The target was a regulatory helix-turn-helix protein of the LysR family from Microbacterium, possibly just one domain of it: MVDLGVLKTFIAVIDTGSVVAAARERGYSPAAVSRQMAWLQRRLDVRFFEPAGRSIRPTTDALEFALRARELVDEVDRFERYSRRFSAARDRA

The starting binder was a nanobody, numbered here sequentially along its chain: QVQLVESGGGLVQPGRSLRLSCAASGYTSGIRLTAWYRQAPGKQRELVASIRADGDTIYADSVKGRFTISRDNGKNTVYLQMNSLKPEDTAVYYCNVNSGRYWGQGTQVTVSS

Here is the predicted structure of the unmutated complex.
Amino acid sequence: MVDLGVLKTFIAVIDTGSVVAAARERGYSPAAVSRQMAWLQRRLDVRFFEPAGRSIRPTTDALEFALRARELVDEVDRFERYSRRFSAARDRA
Amino acid sequence: QVQLVESGGGLVQPGRSLRLSCAASGYTSGIRLTAWYRQAPGKQRELVASIRADGDTIYADSVKGRFTISRDNGKNTVYLQMNSLKPEDTAVYYCNVNSGRYWGQGTQVTVSS
Repeated sequence: MVDLGVLKTFIAVIDTGSVVAAARERGYSPAAVSRQMAWLQRRLDVRFFEPAGRSIRPTTDALEFALRARELVDEVDRFERYSRRFSAARDRA
Repeated sequence: QVQLVESGGGLVQPGRSLRLSCAASGYTSGIRLTAWYRQAPGKQRELVASIRADGDTIYADSVKGRFTISRDNGKNTVYLQMNSLKPEDTAVYYCNVNSGRYWGQGTQVTVSS
């Protein structure tokens, strides 16, 4: 099963174009980000990244996947906010 | 937190040019990636071009050599220059920031005789 944390890291890599920048945003080491990206590509048997000098370049598959991944991440965020409101309302009761 | 306003769409004849603009406001310092997508009736939304904050660009094969994406950081605006327009370029063009996080409302481009 694809991990939500790995999807958030993937989106950060796509948006920034940098393993180091994504690592800083996600609170991981660059090595951990690289392992998450390798795991994701192996899990799905899809290539998302190509080397581009000192940076990485997403494939068109990566850009497409990121749009769908963002939708899922956003829906989970909405549910988590609902869950906190659900709990808070019952504490006041 | 980011509002996007597209402009510059319209009706043009084949072979002509249009320039689309995507003006961003709000928390613009968080913009990492801006892209144009398009969707024709009955088709899936597809990438047209993207530009990262570091200036790296990606183009769909169908528009390479005809379209140019660029940015004016002073105005928080990303442009799509569309040259040599074809009927198959007819679509609603959407501005997108950070891989689907923020979308504009879209601007219609129609290429017809």

The site on the target took in the helical residues Ile14 to Thr16, the loop residue Gly17, nearby Glu25, and a stretch from Arg57 to Arg70 that ran from strand into helix. Everything we will say about structures and binding came from predicted complexes, and nothing was measured.

At the start, the binder's Arg32 and Leu33 in CDR1 lay against target Asp15, and Arg32 also touched target Thr16 and formed a salt bridge with Glu25. CDR2 reached the target's Gly17, Arg57, Pro58 and Leu63. In CDR3, Ser99 hydrogen-bonded to target Asp15, while Asn98 and Arg101 met target Arg70. The framework's Tyr37, Leu47 and Trp103 covered the target's Leu63 and Leu67. This design was our first baseline, the running best on which each variant was built and against which it was judged.

With Arg52 to His in CDR2 and Asn98 to Arg and Ser99 to Tyr in CDR3, predicted binding fell sharply. No reliable pose emerged. The original residues had met the target's Gly17, Arg70 and Asp15, respectively. An arginine at binder position 98 might repel target Arg70, but we could not separate the three effects.

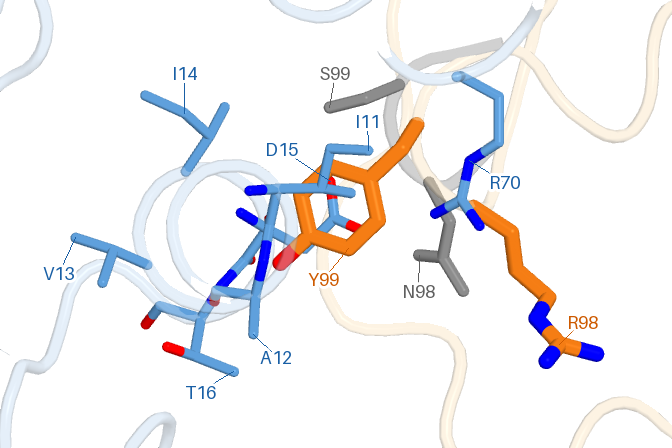
Ser99 to Tyr and Asn98 to Arg, laid onto the earlier pose near target Asp15 and Arg70, with old side chains gray, new ones orange and target residues blue. In every panel, a dashed line is a polar contact in that particular model; a bond that most other predictions lack is treated as absent in the text.

Owing to Leu33 to Phe in CDR1 and Asn96 to Met in CDR3, the modelled complex weakened greatly. The phenylalanine kept the contact with target Asp15 and added Leu63, while the methionine found no lasting partner where asparagine had grazed target Leu67. Binder Arg52 gained a hydrogen bond to the backbone of target Ile56, but binder Asn98 lost its backbone bond with target Arg70. New contacts were evidently no guarantee of a better fit.

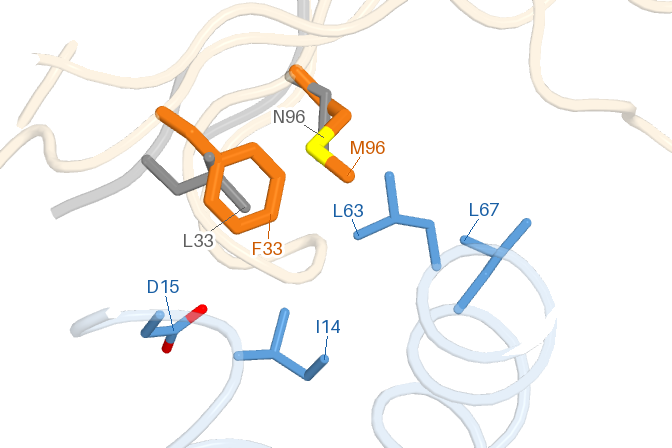
Leu33 to Phe and Asn96 to Met, with target Asp15, Leu63 and Leu67.

In the Asn96 to Trp variant, the binder's predicted hold was weaker. The indole reached target Arg70, but binder Asn98 lost its bond to that residue, and CDR1 lost packing against target Asp15 and Thr16. The large ring may have displaced its neighbours.

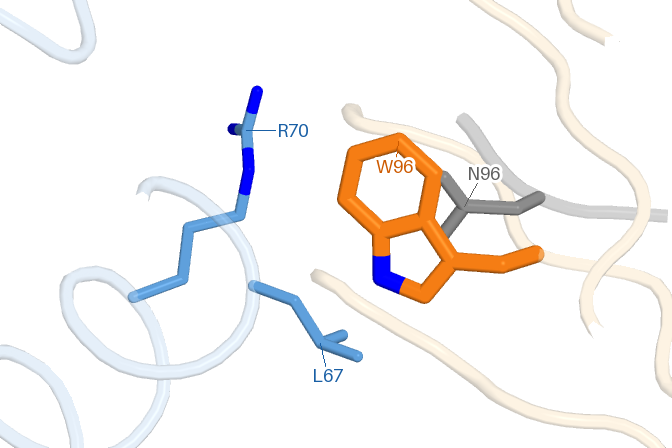
Asn96 to Trp, with target Leu67 and Arg70.

In this binder, Arg32 to Leu and Arg52 to Lys together reduced predicted binding drastically. The complex had no dependable pose. Leucine cannot form the salt bridge to target Glu25, which offered one explanation, though the change opposite target Gly17 could also have contributed.

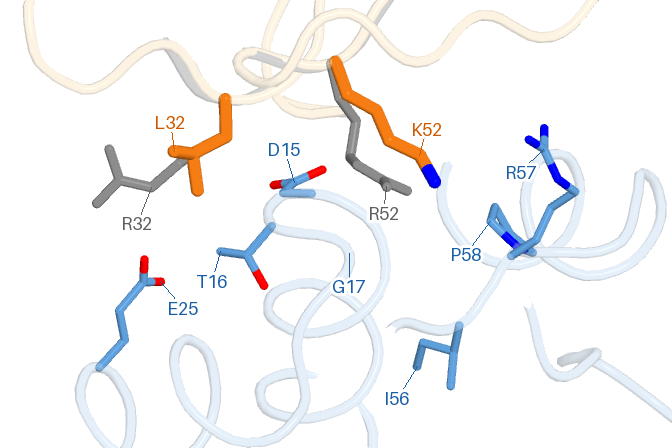
Arg32 to Leu and Arg52 to Lys, laid onto the earlier pose near target Asp15, Gly17 and Glu25.

With Ser99 to Glu in place, computed binding fell. The serine's hydrogen bonds to target Asp15 vanished, glutamate made no stable contact, and CDR1 again lost packing on target Asp15 and Thr16. A longer, negative side chain was probably a poor neighbour for an aspartate.

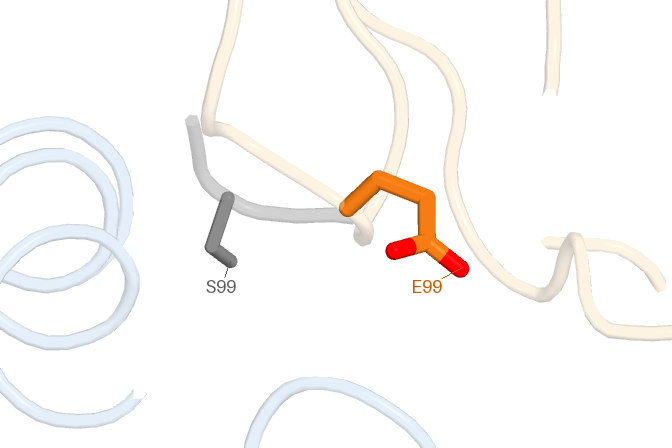
Ser99 to Glu, with the old binder laid onto the new pose and no target residue near enough to draw.

Owing to Leu33 to Asn, the predicted complex weakened. Asparagine hydrogen-bonded to target Asp15, where leucine had simply rested against it. Perhaps that bond did not repay the loss of nonpolar surface and the cost of taking an amide out of water.

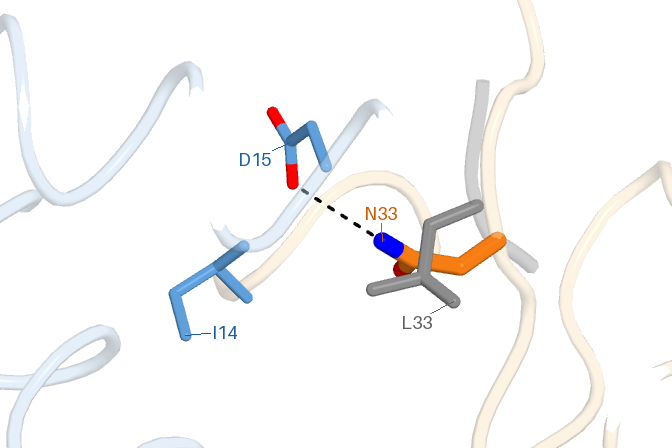
Leu33 to Asn, with target Ile14 and Asp15.

In the variant combining Ser99 to Glu with Arg101 to Trp, the expected hold was far weaker. Its placement was too uncertain to read contacts from. The pair removed the serine facing target Asp15 and the positive charge beside target Arg70. Since the glutamate was already unfavorable alone, we learned little about tryptophan by itself.

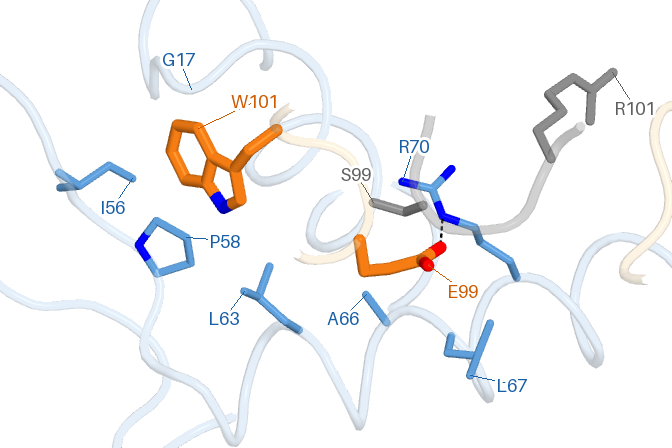
Ser99 to Glu and Arg101 to Trp, with target Leu63, Leu67 and Arg70.

In this binder, Thr57 to Ile in CDR2 and Ser99 to Phe cut predicted binding severely. No convincing pose was found. The threonine had made a backbone hydrogen bond with target Arg57, which isoleucine could in principle keep. The ring replacing the serine beside target Asp15 was therefore the likelier cause, though neither was tested alone.

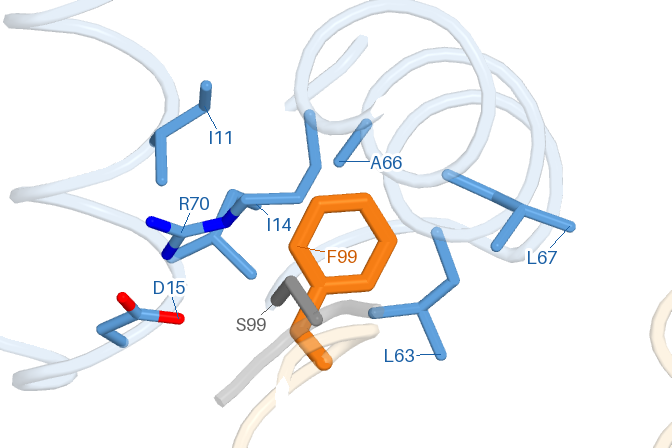
Ser99 to Phe, with target Ile14, Asp15 and Ala66.

With only Ser99 to Tyr in place, predicted binding dropped steeply. The pose was again unreliable, so this substitution could have accounted for the very first result on its own. Tyrosine has a hydroxyl too, but probably held it too far out to bond with target Asp15 as serine had.

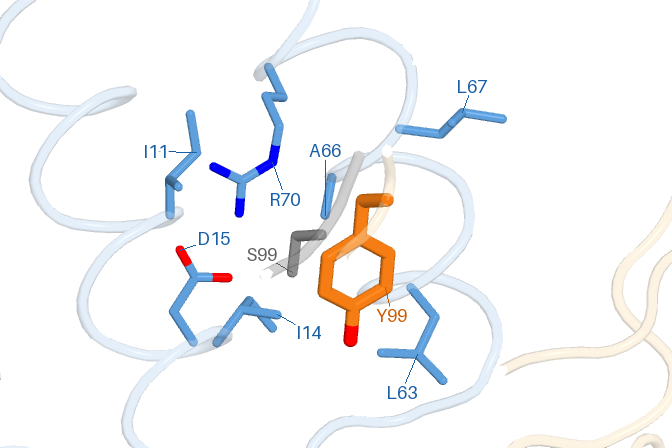
Ser99 to Tyr, with target Asp15, Ala66 and Arg70.

Owing to Ser99 to Pro, the modelled complex weakened. Proline has neither a hydroxyl nor a backbone NH, and the bonds to target Asp15 disappeared. It instead touched target Ile14 and made a backbone bond with Arg70, while binder Leu47 gained one with target Glu64. However, the binder's Leu33, Arg52 and Ile58 all lost packing, suggesting that the whole nanobody had shifted.

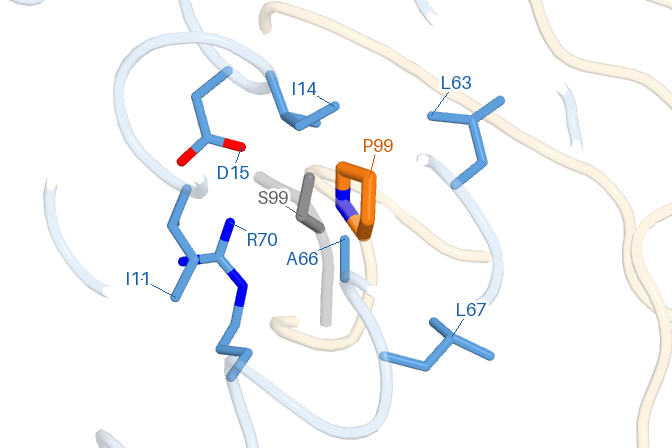
Ser99 to Pro, with target Ile14, Asp15 and Arg70.

In the Leu33 to Phe variant, the predicted hold was much weaker. This time the substitution stood alone, and no trustworthy pose resulted. Taken with the asparagine variant, it suggested that the space beside target Asp15 suited a nonpolar side chain of about leucine's size.

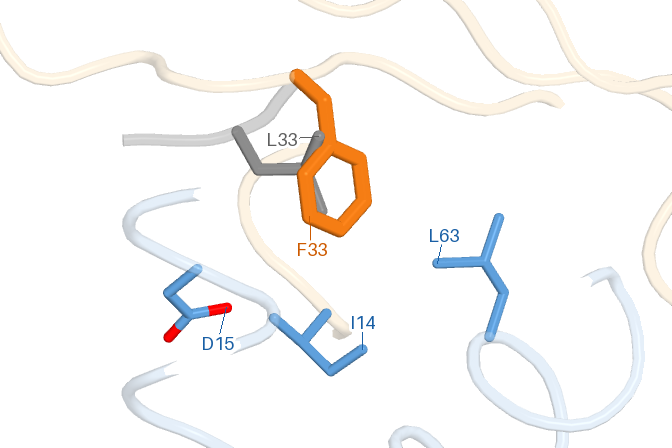
Leu33 to Phe, with target Ile14, Asp15 and Leu63.

In this binder, Ser99 to Asn greatly reduced computed binding. Even this modest polar replacement left the pose unresolved. We inferred that serine's small size and exact bonding geometry with target Asp15 both mattered.

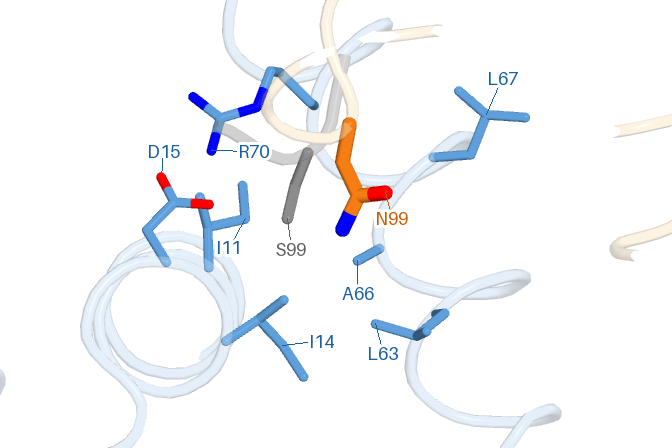
Ser99 to Asn, with target Ile14, Asp15 and Ala66.

With Arg32 to Lys and Arg101 to Leu in place, predicted binding rose. Lysine preserved the salt bridge to target Glu25 and the packing on Asp15 and Thr16. Leucine still lay against target Arg70, but without setting one positive charge beside another, and binder Ser99 gained contact with target Ala66. Relief of that repulsion was a plausible reason, although neither substitution was isolated. Both went into the new baseline.

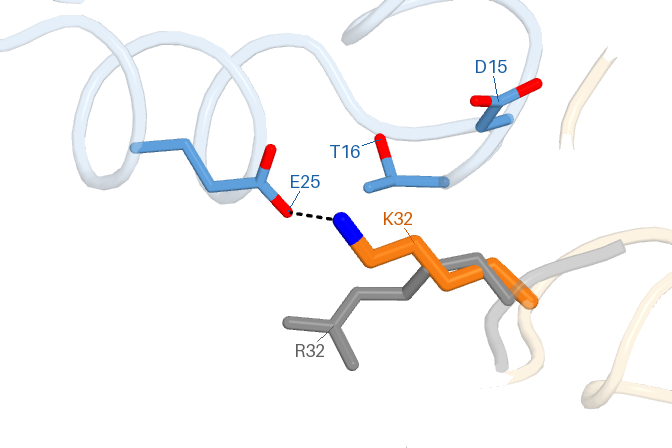
Arg32 to Lys, with target Asp15, Thr16 and Glu25.

Owing to Thr57 to Ile, Asn98 to Tyr and Gly100 to Ile, the predicted complex weakened markedly. It had no credible pose. Asn98 had sat between target Asp15 and Arg70, and Gly100 had just brushed target Leu67 and Arg70. Extra bulk on both sides of Ser99 may have distorted CDR3, but the CDR2 change opposite target Arg57 could not be excluded.

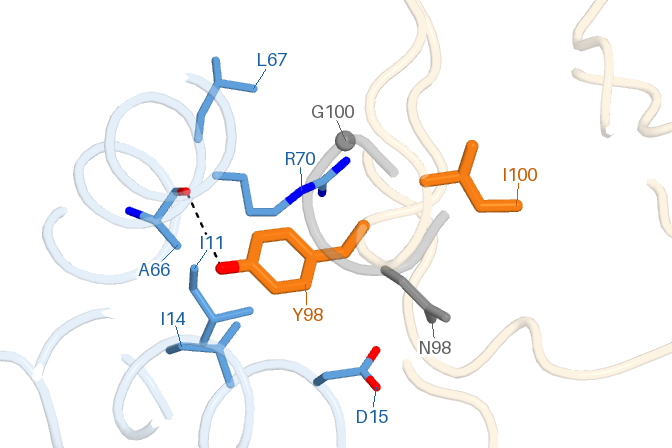
Asn98 to Tyr and Gly100 to Ile, with target Asp15, Leu67 and Arg70.

In the Arg52 to Trp variant, the binder's predicted hold was stronger. Arginine had packed only on target Gly17. Tryptophan hydrogen-bonded to the backbone of target Ile14 and lay against Pro58 and Leu63, while binder Leu33 also gained contact with target Ile14. An indole offers a broad nonpolar face and an NH donor, and this spot seemed to use both. Trp52 joined the baseline.

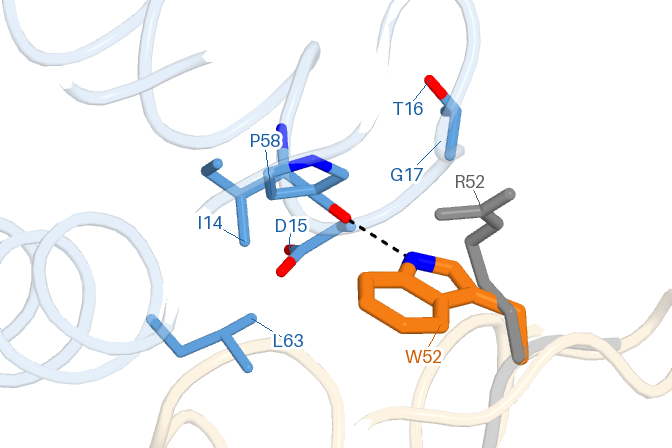
Arg52 to Trp, with target Ile14, Gly17, Pro58 and Leu63.

In this binder, Asp56 to Tyr in CDR2 left predicted binding about the same. Tyrosine traded a salt bridge with target Arg57 for packing against it, and the binder's Thr57 and Ile58 lost their contacts with that arginine. The salt bridge thus looked dispensable, but the baseline stayed as it was.

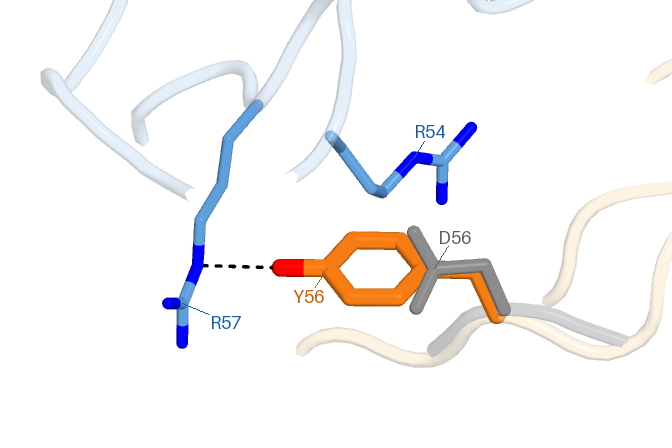
Asp56 to Tyr, with target Arg54 and Arg57.

With Asn96 to Leu in place, modelled binding fell a long way. Leucine only skimmed target Leu67, as asparagine had, and binder Thr57 lost its backbone bond with target Arg57. These small contact changes did not explain so large a drop.

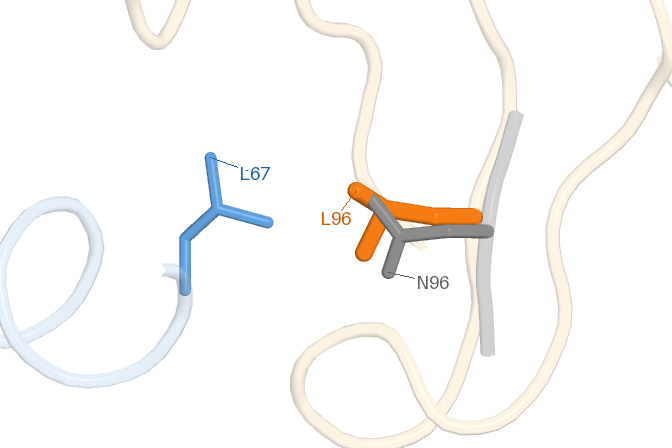
Asn96 to Leu, with target Leu67.

Owing to Ser50 to Gly, Asp54 to Asn and Asp56 to Ser, all in CDR2, the predicted complex strengthened. None of the new residues made a persistent contact, so both the salt bridge to target Arg57 and Ser50's faint touch on target Leu63 were gone. Binder Ile58 moved from the target's Arg57 and Pro58 to Thr59 and Thr60. The loop may have settled more comfortably, but no single substitution could take the credit. All three were kept.

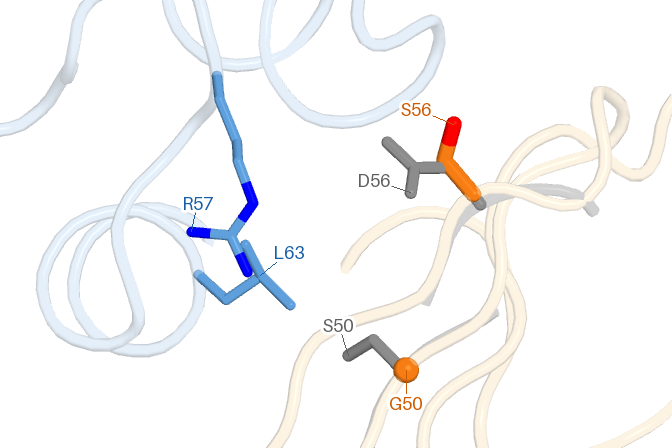
Asp56 to Ser and Ser50 to Gly, with target Arg57 and Leu63.

That variant was the best overall, carrying Lys32, Gly50, Trp52, Asn54, Ser56 and Leu101. It had a confidently modelled interface and was predicted to bind far better than the start: QVQLVESGGGLVQPGRSLRLSCAASGYTSGIKLTAWYRQAPGKQRELVAGIWANGSTIYADSVKGRFTISRDNGKNTVYLQMNSLKPEDTAVYYCNVNSGLYWGQGTQVTVSS

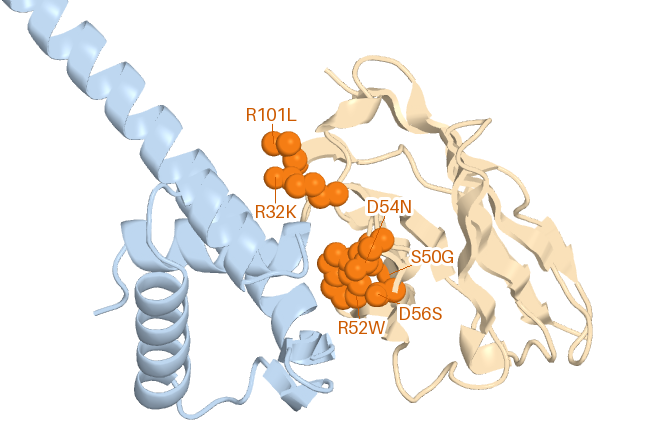
The whole final complex, with the target pale blue, the binder pale orange and side chains that differ from the start as orange spheres.

So what did this target want? The predictions favored serine at binder position 99, hydrogen-bonded to target Asp15, with Asn98 beside it bonding through the backbone to target Arg70. They favored a positive side chain at 32 for target Glu25, leucine at 33 against target Ile14, Asp15 and Leu63, and tryptophan at 52 to link the target's Ile14 backbone with Pro58 and Leu63. The binder's Tyr37, Leu47, Ile58 and Trp103, never varied, covered the target's surface from Thr59 to Leu67. Uncharged leucine at 101 and a CDR2 without aspartates at 54 and 56 were favored too, though only in combinations.

The predictions argued against every replacement tried for Ser99, against phenylalanine or asparagine at 33, and against larger nonpolar residues at 96. Added bulk at 98 and 100 remained suspect, as did any new contact gained at the expense of those around target Asp15 and Arg70.